Scientist: The target is a cytosolic protein from Borrelia, or possibly one domain of it: MMVGIGLAVTDSIKRYSKPMLLFKRDLIKNRTNASYEKKIDRKNSTKFEGVFLLKSEENIELFNSNVYIREIRAKVYTLSTLDFNREDQVLIGDNWMEIISLVKYFDVYFYGKVGYTILMLRKL

The starting design is a 72-residue minibinder: SEKEKLIEIFLKSVKENDIKEIFIEFAALTGKPLLPPPENSNDKEELKKYFSQYTPEQLEQYLKIAEKIVSQ

Folding the sequences together gives this model.
């Protein structure tokens, strides 16, 4: 029996995984003017697990002005199949993070049934 | 030896959180079961023992992955 890439990576991700909460960015109706706004509903969350990796602080230029601020970046490796999207938020311990991008991988040698997702995060 | 040189380069180049990411990516690249890394990644002697289980070819793969991760 071939030991597939998916089995080894699954064991590694499970080993370091911590509980996390996903908060979706949804359209929320404005009751006053019957319009919709994109907001995070922090009253509704979905549990998942992932490996939280703080990367480094980055200096982010403000408004092309050579004025810089620090921004904390992180990654999450997860086996979760939740519908992650840019601008969704993730709560990890006391850290509120925003998904700025993501990459999904599938192990084709296991019929595409074992995979993982990398979330690129910034701290809010 | 070449193996010892590779291990020393690796140990000088990577942070604790980068090590976890490297282990995950190495598992993804090679498909082999990994022994758990040492719990205390600040202990260079334990890290040397851990990496000694791998061939020089595998250690070169580790270094390529580490370079990508550290450069991010």
């Amino acid at each position: 029996m071939m030991v597939g890439i998916g089995l080894a990576v699954t064991d590694s991700i499970k080993r370091y995984s911590k509980p996390m909460l996903l908060f979706k960015r949804d359209l929320i109706k404005n009751r006053t003017n019957a319009s919709y706004e994109k907001k995070i509903d922090r009253k509704n969350s979905t549990k998942f697990e992932g490996v939280f990796l703080l990367k480094s602080e980055e200096n982010i230029e403000l408004f092309n002005s050579n004025v810089y601020i620090r921004e904390i970046r992180a990654k999450v490796y997860t086996l979760s199949t939740l519908d992650f999207n840019r601008e969704d938020q993730v709560l990890i311990g006391d850290n509120w993070m925003e998904i700025i991008s993501l990459v999904k991988y599938f192990d084709v040698y296991f019929y595409g049934k074992v995979g993982y997702t990398i979330l690129m995060l910034r701290k809010l | 030896s070449e193996k010892e040189k590779l291990i020393e380069i690796f140990l000088k180049s990577v942070k604790e959180n980068d090590i976890k990411e490297i282990f995950i990516e190495f598992a993804a690249l090679t498909g082999k079961p990994l022994l758990p890394p040492p719990e205390n990644s600040n202990d260079k002697e334990e890290l040397k023992k851990y990496f000694s289980q791998y061939t020089p070819e595998q250690l070169e793969q580790y270094l390529k992955i580490a370079e990508k991760i550290v450069s991010q």

Where do they meet?

Colleague: The binder's second helix and the following loop lie against a helical stretch of the target, from A8 to Y16, and strand residues V51, L53, K75 and Y77. Target K55 sits in an adjoining loop. Every structure and effect here comes from a prediction model, with no binding measured.

Scientist: What do I24K and A28F do in the binder's second helix?

Colleague: They bring a large predicted loss, with no reliable pose. Binder I24 nestles among target S12, I13, V51 and Y77, where burying a charge is probably costly, though the bulky F28 could also contribute.

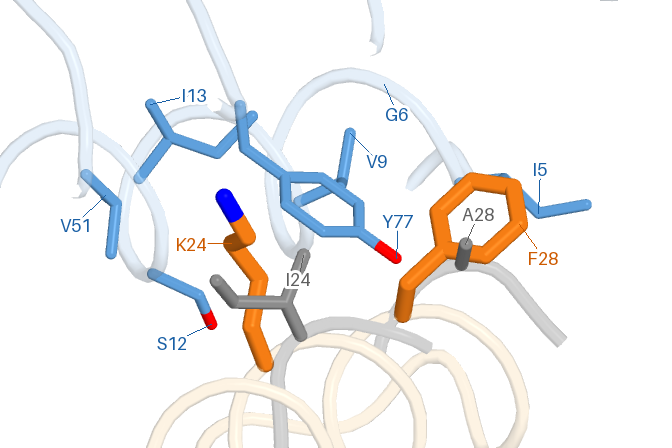
I24K and A28F overlaid on the earlier pose near target V9, I13 and Y77, with old side chains gray, new ones orange and target residues blue. The close-ups each come from a single predicted structure, whose polar contacts are dashed; the text follows the consensus of the predictions, so the two can differ.

Scientist: And I24M with G31N, in the loop?

Colleague: This variant is predicted to bind more weakly, and its placement is uncertain. Flexible methionine may fill isoleucine's niche poorly, but asparagine also replaces a glycine that skims target V3 through I5.

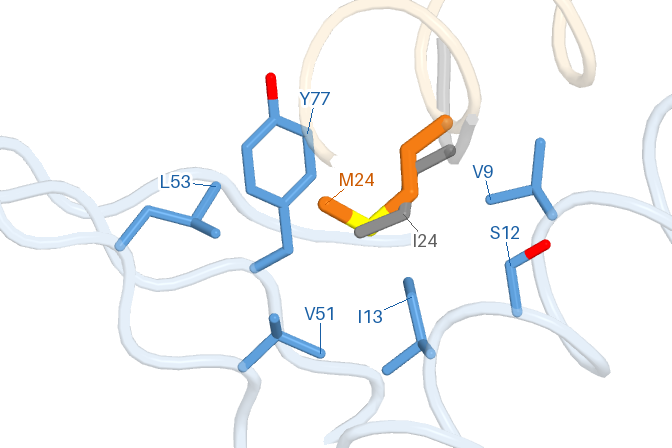
I24M beside target I13, V51 and Y77.

Scientist: What about I24M with Q72M, at the binder's end?

Colleague: Predicted affinity decreases sharply, again without a trustworthy pose. Besides altering position 24, this removes the amide that hydrogen-bonds to target K75.

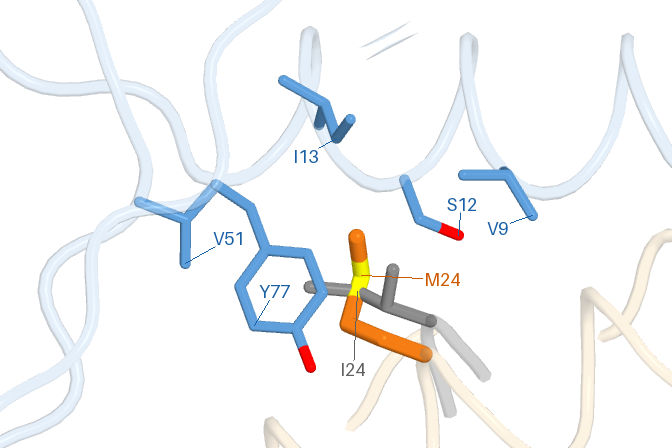
I24M near target S12, I13 and Y77.

Scientist: G31M with I69M, in the fourth helix?

Colleague: That is expected to be a weaker binder, with no dependable pose. Binder G31 only grazes the target's N-terminal region, and I69 its K55, so contacts explain little.

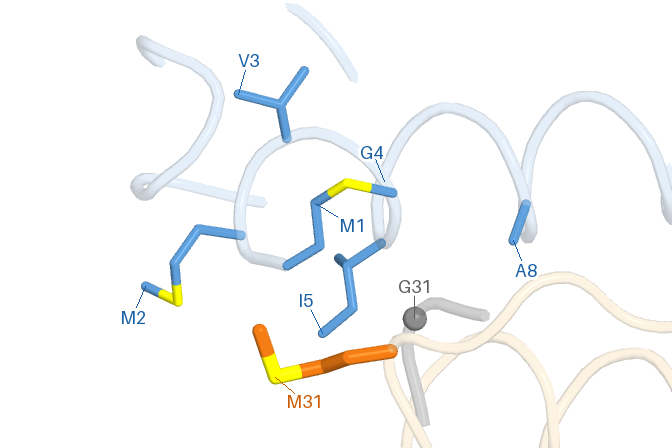
G31M near target V3, G4, I5 and A8.

Scientist: How do F23I, A28I and the loop substitution S41P fare?

Colleague: They give a predicted gain and become the running best. Binder I28 rests against target V9 and Y116, which alanine hardly reached, while I23 stays peripheral. Binder P41 meets target Y16, and the backbones of P37 and P38 gain hydrogen bonds to target R15 and Y16. Fuller nonpolar contact and a steadier loop may both help.

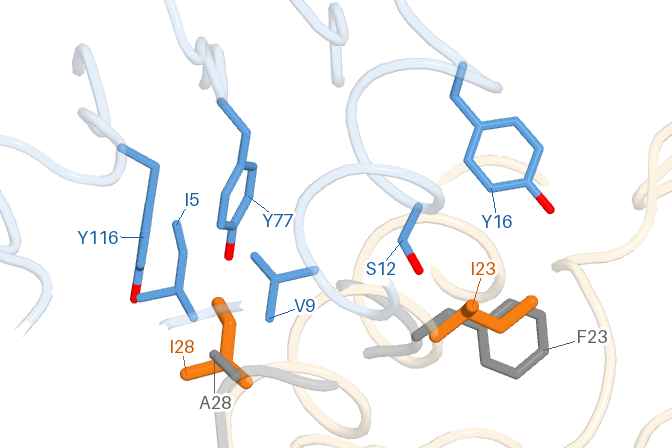
A28I and F23I with target V9, S12, Y16 and Y116.

Scientist: What happens with E25R and P37E?

Colleague: The variant is predicted to bind far more weakly and cannot be placed reliably. Binder E25 hydrogen-bonds to target Y77, and arginine would bring positive charge near target K75. Replacing P37 also removes a rigid ring lying against target D11, S12, R15 and Y16.

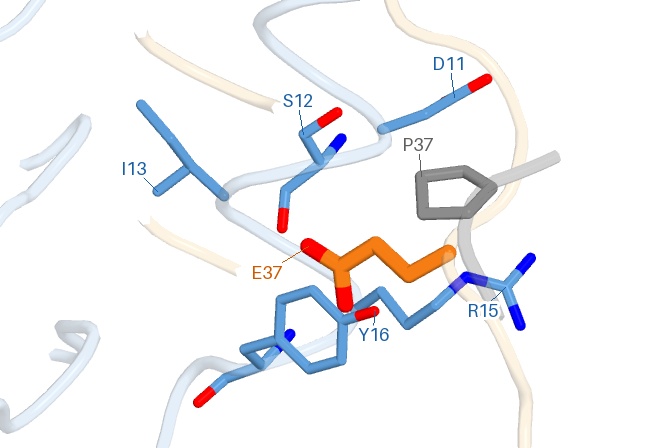
P37E overlaid on the earlier pose beside target D11, R15 and Y16.

Scientist: And E21D with A27Q?

Colleague: A large predicted loss, leaving the pose unresolved. Binder E21 forms salt bridges with target K55 and K75, which the shorter aspartate may struggle to reach. Glutamine could also crowd target A8 and V9, where A27 fits.

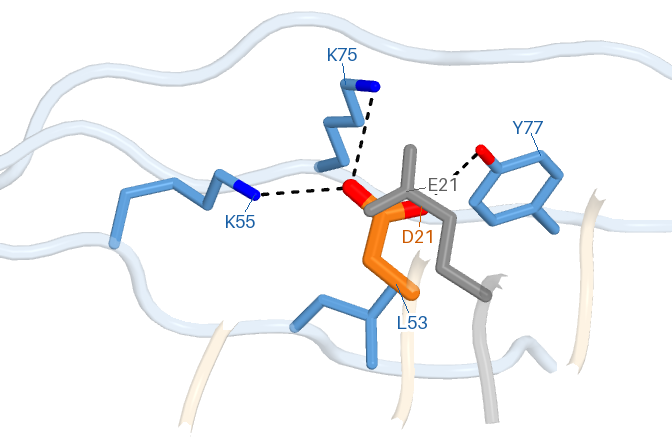
E21D among target L53, K55, K75 and Y77.

Scientist: What of N17D and K20I, early in the second helix?

Colleague: Predicted affinity increases, making this the running best. Where asparagine made only glancing contact, D17 leans on target L53 and hydrogen-bonds to the backbone of target L54, as binder K15 now does too. Binder I20 keeps lysine's contacts with target Y16 and L53, and an uncharged side chain plausibly suits them better.

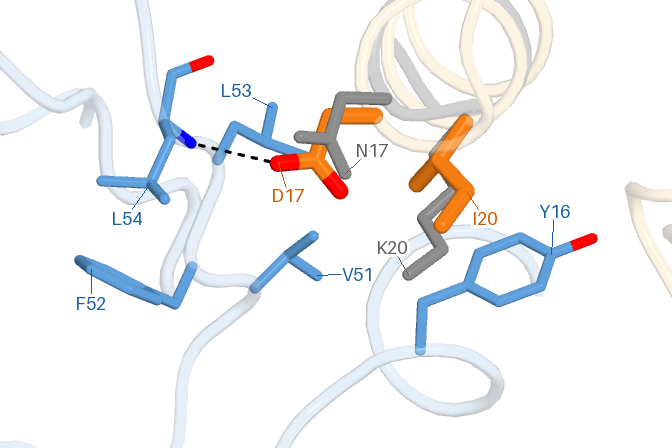
K20I and N17D with target Y16, L53 and L54.

Scientist: L29S, G31K and K32S, around that helix's end?

Colleague: Predicted binding is about the same, so the running best stays. None of these positions grips the target before or after, although binder D18 loses its salt bridge with target K55.

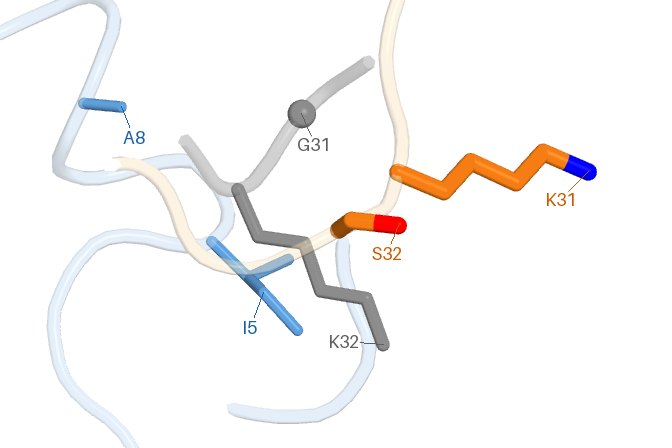
K32S and G31K near target I5 and A8.

Scientist: What about I28A with L35Y?

Colleague: The variant is predicted to bind more weakly. Alanine gives up isoleucine's close fit against target V9 and Y116, a likely cause, while loop position 35 stays clear of the target. Binder I23 also slips off target Y16.

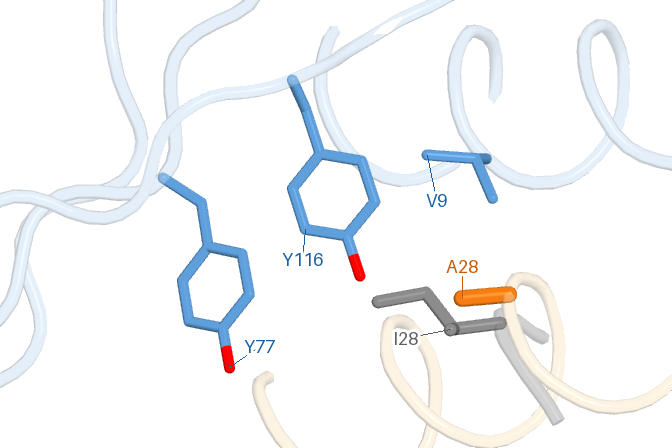
I28A with target V9, Y77 and Y116.

Scientist: And I24V, P41M and Q72M?

Colleague: Expect a much weaker binder, with no credible pose. Valine may underfill the niche beside target I13 and V51, but the proline against target Y16 goes too, so the cause is unclear.

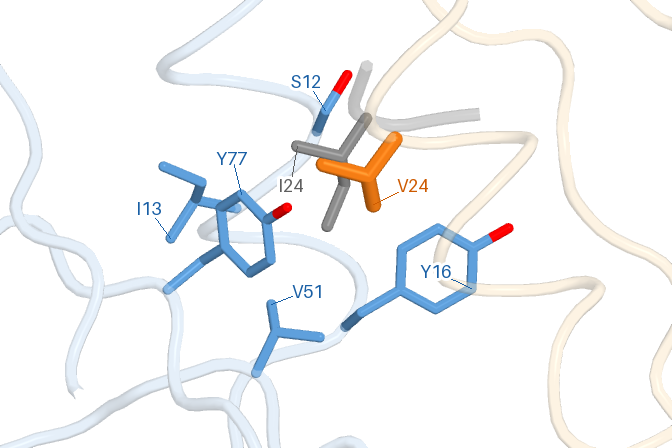
I24V among target S12, I13, V51 and Y77.

Scientist: How about E21Q, I28F and G31V?

Colleague: Predicted affinity drops steeply. Binder Q21 still hydrogen-bonds to target K55 and Y77 but loses the salt bridges, suggesting that charge matters here. Binder F28 trades target Y116 for Y105, and V31 settles against target I5, so the blame may be shared.

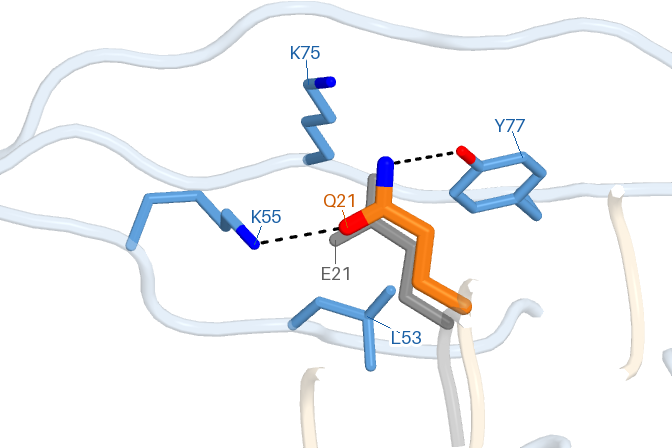
E21Q with target L53, K55, K75 and Y77.

Scientist: D17Y with P38L and E39R in the loop?

Colleague: They produce a large predicted loss. Binder Y17 touches target L54, but the hydrogen bonds from positions 15 and 17 to its backbone vanish, perhaps the main cost. Binder L38 keeps its backbone bond to target Y16, and R39 finds no steady partner.

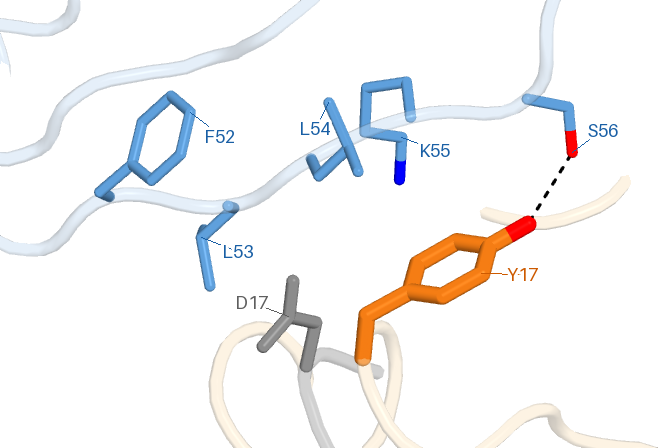
D17Y beside target L53, L54 and K55.

Scientist: And D17F with I20L?

Colleague: This variant is predicted to bind much more weakly. Binder F17 lies against target K55, and the bonds to target L54 disappear again. Binder L20 retains target Y16 but loses L53, so side-chain shape may matter too.

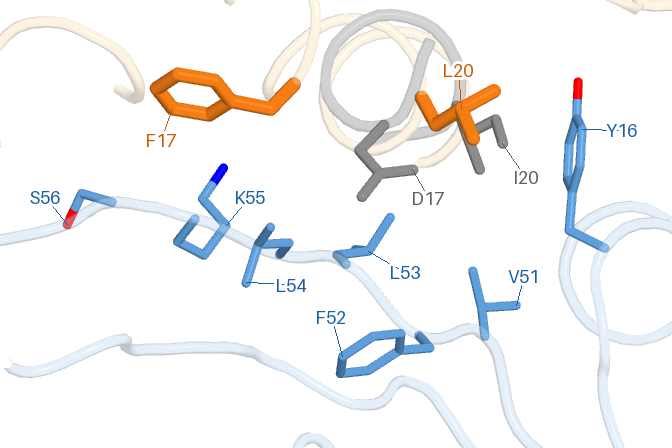
D17F and I20L with target Y16, L53, L54 and K55.

Scientist: What do K15L, D17I and P37W do?

Colleague: Predicted affinity decreases greatly. Binder L15 and I17 cannot hydrogen-bond through their side chains, and both lose hold of the target. Binder W37 merely brushes target R15 and Y16, lacking proline's snug fit and backbone bond.

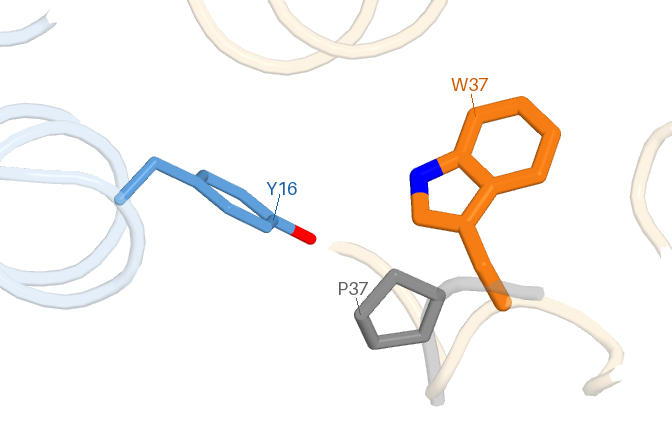
P37W near target Y16, with the old binder overlaid on the new pose.

Scientist: What about K32S with L35G in the loop?

Colleague: It is expected to be a stronger binder and becomes the running best. Neither position makes firm contact before or after, so the effect is probably indirect. Binder L34 replaces P33 against target A8, and binder E25 gains a salt bridge with target K75.

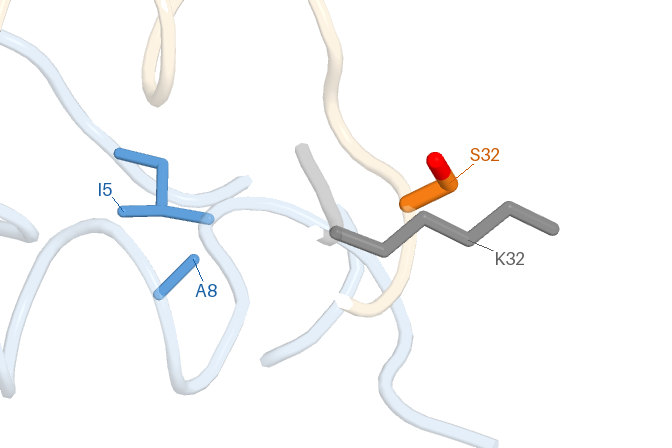
K32S near target I5 and A8.

Scientist: And T30A with G31K?

Colleague: The pair is predicted to bind more tightly and is carried forward. Position 30, in the helix, stays off the target, while K31 lies against target Y109, which glycine did not reach. Lysine's long chain suits an aromatic face, but G31K also appeared in the unchanged variant, so its surroundings may matter.

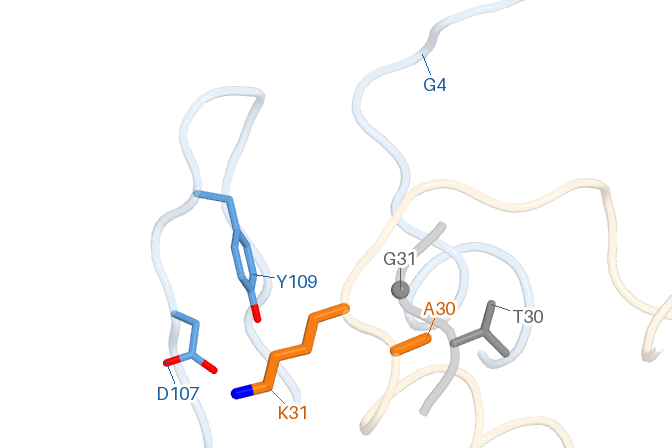
G31K and T30A with target G4, D107 and Y109.

Scientist: Which design is best overall?

Colleague: That last variant, with a confidently modelled interface and far tighter predicted binding than the start: SEKEKLIEIFLKSVKEDDIIEIIIEFAILAKSPLGPPPENPNDKEELKKYFSQYTPEQLEQYLKIAEKIVSQ

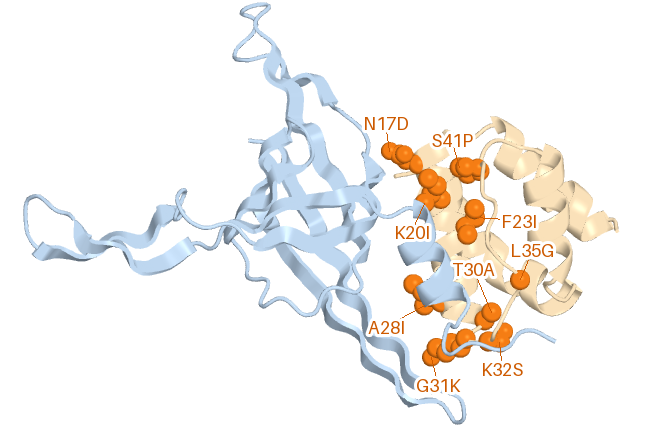
The final complex, with the target pale blue, the binder pale orange and side chains that differ from the start as orange spheres.

Scientist: So what does this target want from a binder?

Colleague: The predictions favor a nonpolar helix face: isoleucine at binder positions 20, 24 and 28, covering target L53, I13, V51, V9 and Y116, with a small A27 against target A8. Beside it, they favor acidic D18, E21 and E25 facing target K55 and K75, and polar K15 and D17 bonding to the target's L54 backbone. In the binder's loop, P37 and P41 rest on target Y16, and K31 reaches target Y109.

Since substitutions always come in groups, individual roles remain inferences. Still, the predictions argue against replacing binder I24 or P37, shortening or neutralizing E21, putting hydrophobic residues at 17, or using alanine or phenylalanine at 28.